# Fitting an Antibody to an Aromatic, Charged Surface

How does a binder cover exposed aromatic rings while satisfying the charged side chains between them? That is the problem at this site on the target, an MmcQ/YjbR family DNA-binding protein from Actinomycetes. All structures and outcomes here are computed predictions, untested by experiment.

Target: MAVTYAQVREWVLALPGTREVMVEQWGHPTLRVGDKMIAGGAPDSPTMSVKATREEQAELIAGAPQTYAVADYVGRYGWVRVDLASADPEELHQVVVEAWRRTAPKRLVKEYESGQH

Starting antibody Fv: VH: EVQLVESGGGLVQPGGSLRLSCAASGFTISDYFMNWVRQAPGKGLEWVGEIAPKAMESTTHYAESVKGRFTISRDDSKNSLYLQMNSLKTEDTAVYYCARLFQSSWNRKFKRLLKAPWGQGTTVTVSS VL: DIVMTQTPLSLSVTPGQPASISCKSSQSLQVSPDNNFLNWVLQKPGQSPQRLIYEGSNRDSGVPDRFSGSGSGTDFTLKISRVEAEDVGVYYCMQSLEDPTFGQGTKLEIK

Binder residues are marked HC (heavy chain) or LC (light chain) and numbered sequentially along each chain; unmarked residues belong to the target. Each candidate is made from the incumbent, the best design so far, and compared with it.

## 1. LC S96→W

Problem: LC S96, in CDR-L3, grazes Y73. How does a tryptophan here fare against the incumbent?

Solution: About equally, by prediction, so the starting design stays. The indole rests against Y73, but that added contact brings no evident benefit.

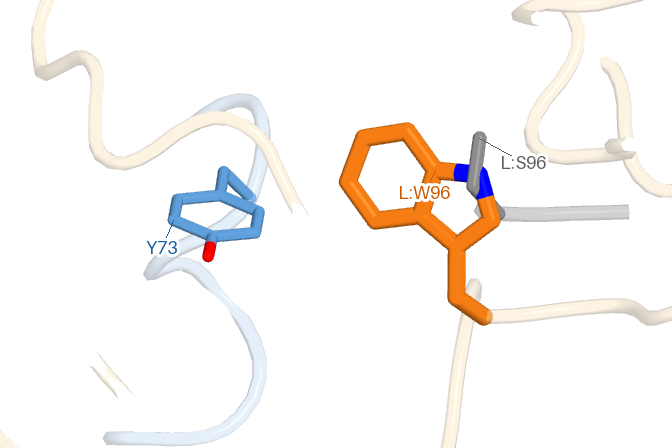
LC S96→W beside Y73, with the old side chain gray, the new one orange and the target blue. Only one of the repeated predictions is pictured each time, with dashes for its possible hydrogen bonds; the text follows the consensus of the predictions, so the two can differ.

## 2. LC S96→L

Problem: Assume the same serine, at the edge of Y73, becomes leucine. Is binding predicted to drop?

Solution: No, it is predicted to rise sharply, and this candidate becomes the incumbent. Leucine only brushes Y73 and R76, but HC M56 now meets Y77, HC F102 meets R76, and LC E55 hydrogen-bonds to Y73. A medium-sized hydrophobe may settle its neighbours in a way that bulky tryptophan cannot.

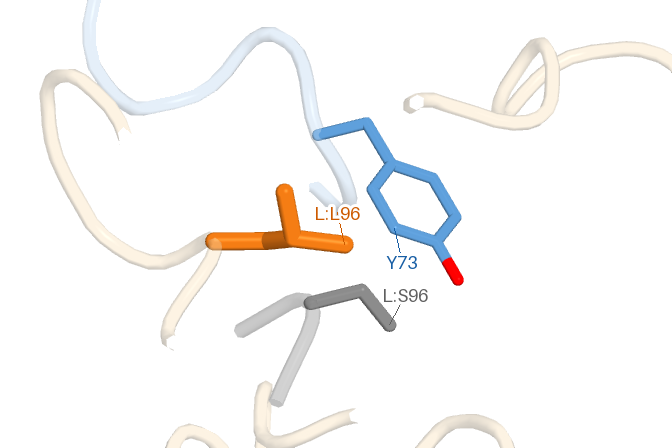
LC S96→L beside Y73.

## 3. HC Q103→S

Problem: HC Q103, in CDR-H3, lies against Y73. Serine in its place: keep or toss?

Solution: Toss; predicted binding worsens. Serine makes no lasting target contact, and among other shifts LC E55 loses its hydrogen bond to Y73. The side chain is probably too short to support that ring.

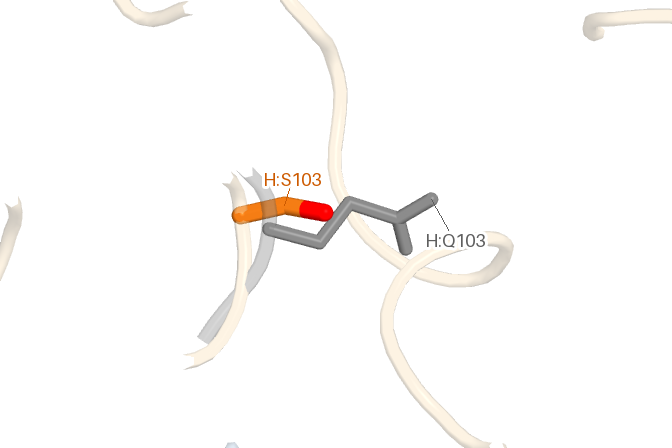
HC Q103→S, with the old binder laid onto the new pose and no target residue near enough to draw.

## 4. HC S104→R

Problem: HC S104, in CDR-H3, lightly touches W26 and Y73. Is arginine likely to strengthen binding?

Solution: No, it is predicted to weaken it greatly. Arginine only skims Y73, while LC E55 loses both its packing and its hydrogen bond there. New contacts at E24 and H28 suggest that the loop shifts to accommodate the larger residue.

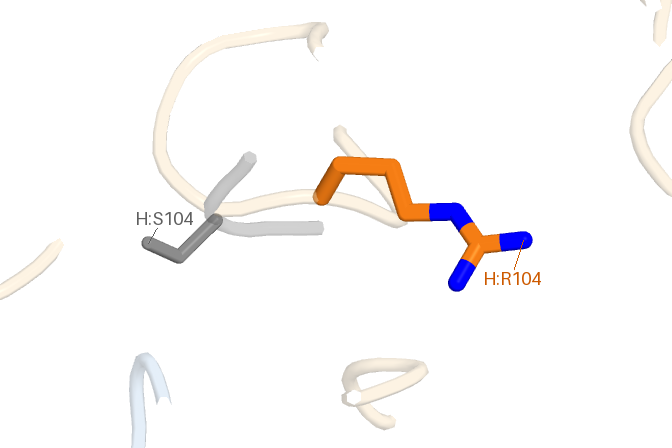
HC S104→R, with the old binder laid onto the new pose and no target residue within drawing range.

## 5. HC F33→Q

Problem: HC F33, in CDR-H1, nestles against V74, R76 and Y77. Should glutamine be considered a downgrade?

Solution: Yes, a large predicted downgrade. Glutamine scarcely reaches R76 and Y77, and both HC M56 and HC T59 lose their packing against Y77. A flexible amide seems a poor substitute for a broad, nonpolar ring.

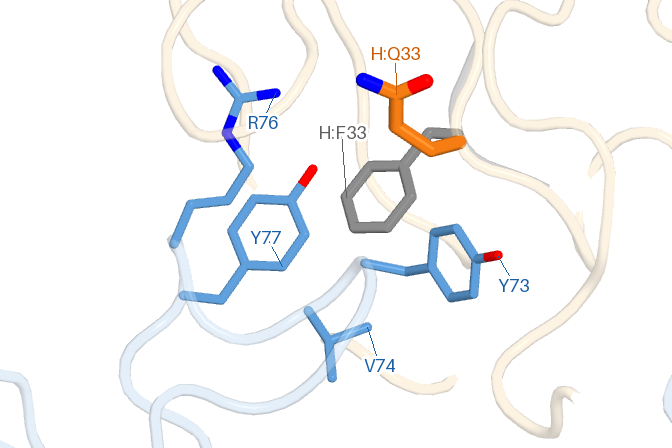
HC F33→Q among Y73, V74, R76 and Y77.

## 6. HC A55→K

Problem: HC A55, in CDR-H2, sits against M37, their backbones joined by a hydrogen bond. Does the lysine candidate outperform the incumbent?

Solution: No, it is predicted to underperform badly. No reliable bound arrangement emerges, so there are no new contacts to interpret. Possibly the close backbone pairing leaves too little room for a long, charged side chain.

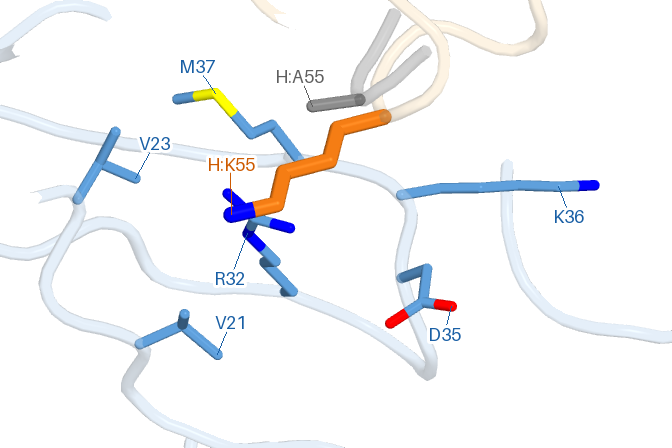
HC A55→K laid onto the earlier design's pose, near R32, D35, K36 and M37.

## 7. HC E50→N

Problem: HC E50, in CDR-H2, forms a salt bridge with R76 and both touches and hydrogen-bonds to Y77. How does asparagine fare?

Solution: Far worse, by prediction. Shorter and neutral, it retains only a faint contact with Y77. Losing the charge pair and hydrogen bond probably outweighs the contacts gained elsewhere.

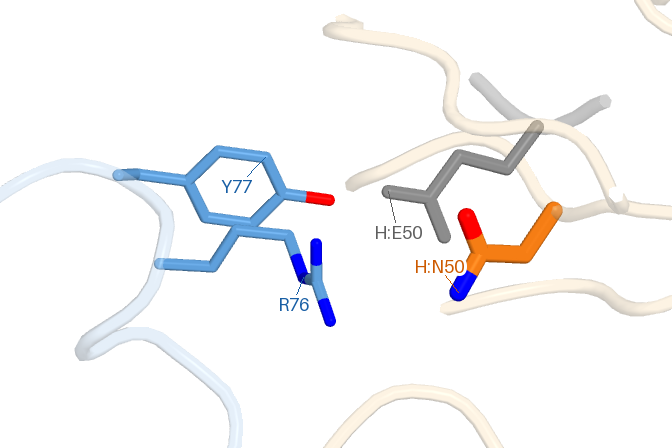
HC E50→N beside R76 and Y77.

## 8. HC Q103→L and HC N107→L

Problem: In CDR-H3, HC Q103 leans on Y73, while HC N107 grazes W26 and H28. Assume both become leucine. Is binding predicted to drop?

Solution: Yes, it is predicted to drop. HC L103 only brushes Y73, HC L107 stays marginal, and LC E55 stops packing against Y73. Looser coverage of that ring may be responsible, but this candidate cannot separate the two mutations.

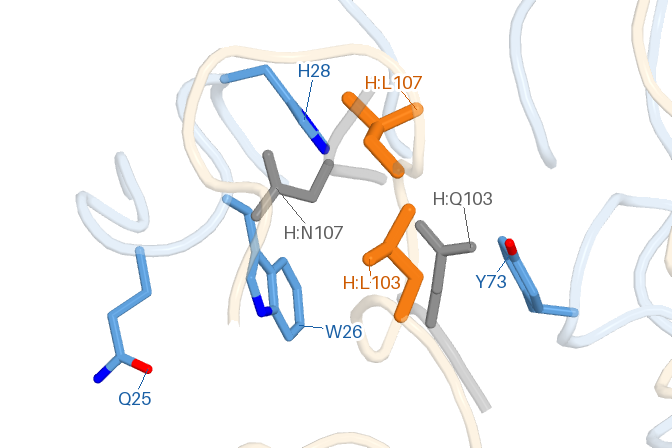
HC Q103→L and HC N107→L with Q25, W26, H28 and Y73.

## 9. LC N35→V and LC F37→L

Problem: In CDR-L1, LC N35 skims D72, and LC F37 rests on D72 and Y73. Valine and leucine, respectively: keep or toss?

Solution: Keep; predicted binding improves, and both mutations enter the incumbent. LC V35 still skims D72, while LC L37 contacts just Y73. LC L96 now packs against Y73, and HC N107 against H28 and A42. The pair may permit closer seating, though neither earns the credit alone.

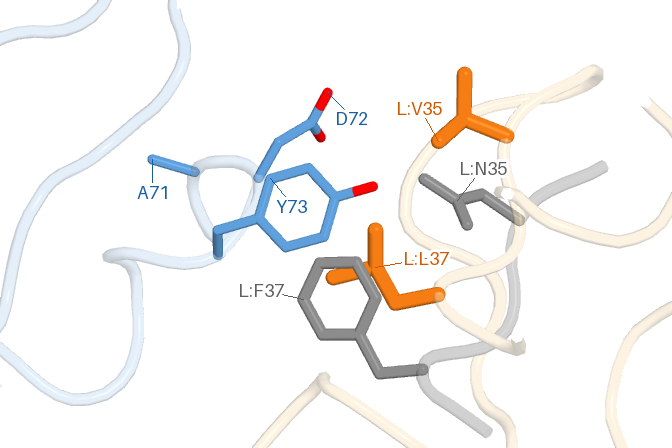
LC N35→V and LC F37→L near A71, D72 and Y73.

## 10. HC F33→E and LC L96→R

Problem: HC F33 covers V74 and Y77; LC L96 contacts Y73 and hydrogen-bonds through its backbone to R76. Are glutamate and arginine, respectively, likely to strengthen binding?

Solution: No, predicted binding is far weaker. HC E33 forms a salt bridge with R76. LC R96 touches Y73 and R76 and hydrogen-bonds to the Y73 backbone, but brings positive charge close to R76. Lost aromatic packing, repulsion or both could be responsible.

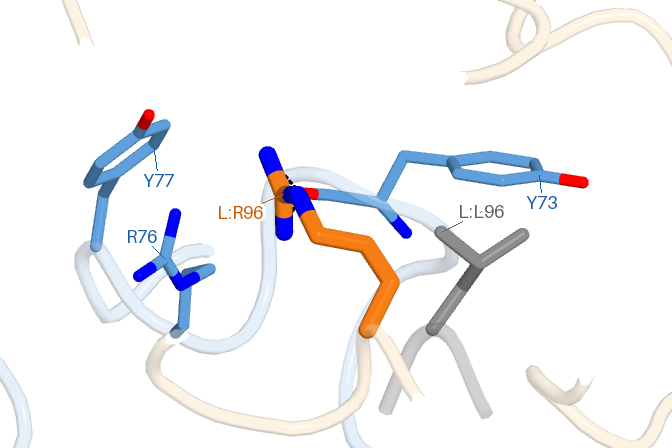
LC L96→R with Y73, R76 and Y77.

## 11. HC N107→L

Problem: HC N107 now hydrogen-bonds to the G27 backbone and lies against H28 and A42. Is leucine alone a downgrade?

Solution: Yes, a predicted downgrade. Leucine contacts H28, G40, G41 and M48, but the bond to G27 disappears, as does one between HC D31 and Q25. Nonpolar contact apparently fails to repay these losses.

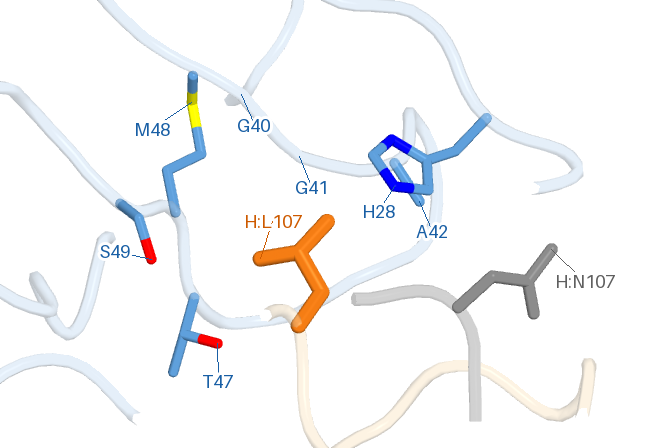
HC N107→L near H28, G40, G41, A42 and M48, with the old binder laid onto the new pose.

## 12. HC E50→W and HC N107→Y

Problem: HC E50 makes polar links to R76 and Y77, and HC N107 engages G27, H28 and A42. Would tryptophan and tyrosine, respectively, outperform the incumbent?

Solution: No, the pair is predicted to fall far short. HC W50 lies on V74 and Y77, and HC Y107 on H28, M37, G40 and S49. Both positions lose their polar links, a plausible cause, although each mutation's share is unknown.

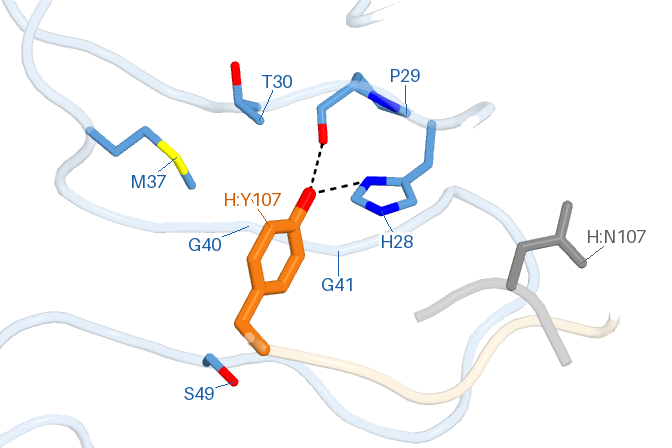
HC N107→Y near H28, M37, G40 and S49, with the old binder laid onto the new pose.

## 13. LC S32→R

Problem: LC S32, in CDR-L1, just reaches R81. How does arginine fare?

Solution: About equally, by prediction, so serine stays. Arginine forms a salt bridge with D72 but also presses against positively charged R81. Attraction and repulsion may roughly cancel.

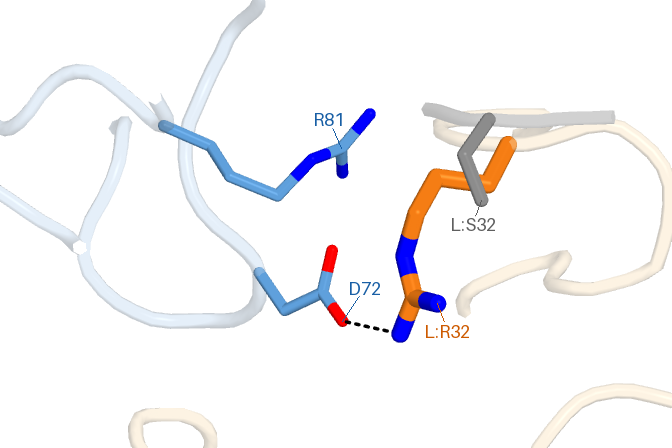
LC S32→R with D72 and R81.

## 14. LC E98→M

Problem: LC E98, in CDR-L3, forms a salt bridge with R54. Assume methionine replaces it. Is binding predicted to drop?

Solution: No, it is predicted to stay level, and the incumbent stands. Methionine gives up the salt bridge and lies along R76, apparently an even trade.

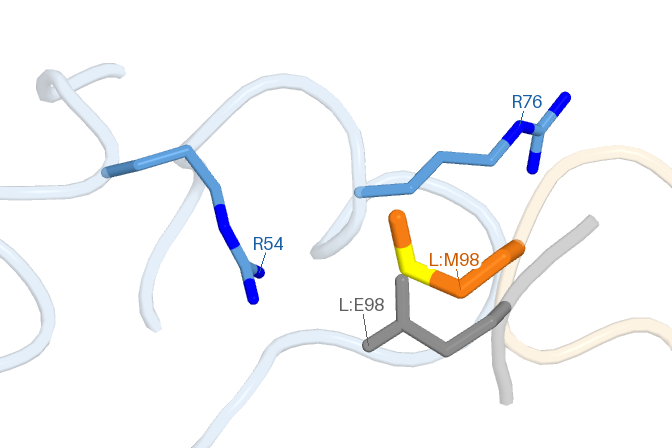
LC E98→M with R54 and R76.

## 15. HC K111→R

Problem: HC K111, in CDR-H3, has no persistent contact with the target. Arginine instead: keep or toss?

Solution: Keep; predicted binding improves, giving a new incumbent. Arginine forms a salt bridge with D72 and rests on Y73, although HC S104 stops packing against W26. Since the charge is unchanged, the gain probably comes from arginine's reach and flat guanidinium group.

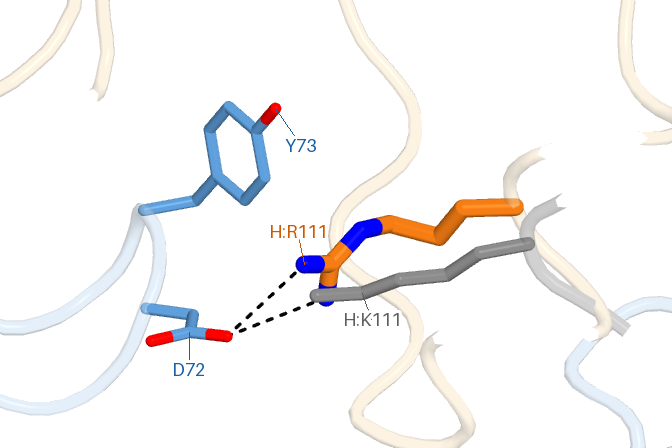
HC K111→R beside D72 and Y73.

## What this target wants

Candidate 15 is the best overall, carrying LC S96→L, LC N35→V, LC F37→L and HC K111→R. Its interface is confidently modelled, and it is predicted to bind far better than the start.

Final design: VH: EVQLVESGGGLVQPGGSLRLSCAASGFTISDYFMNWVRQAPGKGLEWVGEIAPKAMESTTHYAESVKGRFTISRDDSKNSLYLQMNSLKTEDTAVYYCARLFQSSWNRKFRRLLKAPWGQGTTVTVSS VL: DIVMTQTPLSLSVTPGQPASISCKSSQSLQVSPDVNLLNWVLQKPGQSPQRLIYEGSNRDSGVPDRFSGSGSGTDFTLKISRVEAEDVGVYYCMQLLEDPTFGQGTKLEIK

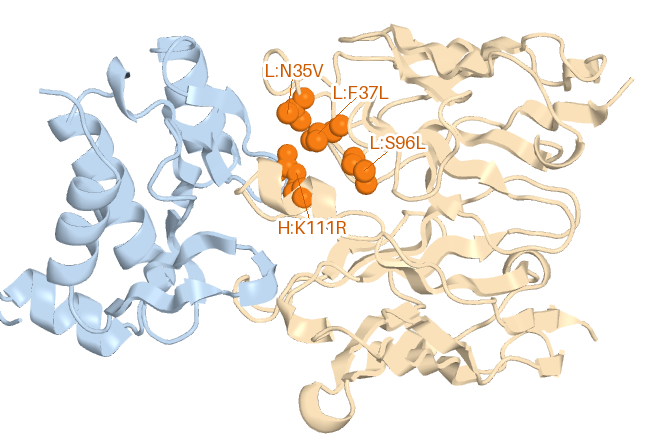
The final complex, target pale blue and binder pale orange, with side chains that differ from the start as orange spheres.

The predictions favor close coverage of the target loop from D72 to Y77. That means an aromatic ring at HC 33 for V74 and Y77, glutamate at HC 50 for R76 and Y77, and arginine at HC 111 for D72 and Y73. On the light chain, they favor modest aliphatic side chains: LC L96, and LC V35 together with LC L37.

Elsewhere they prefer small residues at HC 55 and HC 104, and the amides HC Q103 and HC N107, which hydrogen-bond to target backbone in the final model. HC W106 spans a broad patch including M37, V74 and W79, and HC E57 pairs with K36 and K51, though no candidate tests either position.

The predictions argue against long, positive side chains at HC 55 or HC 104, and against trading the polar links of HC E50 or HC N107 for bulk. Positive charge placed beside R76 or R81 brings no predicted gain in these candidates. Weigh each new contact against what it displaces.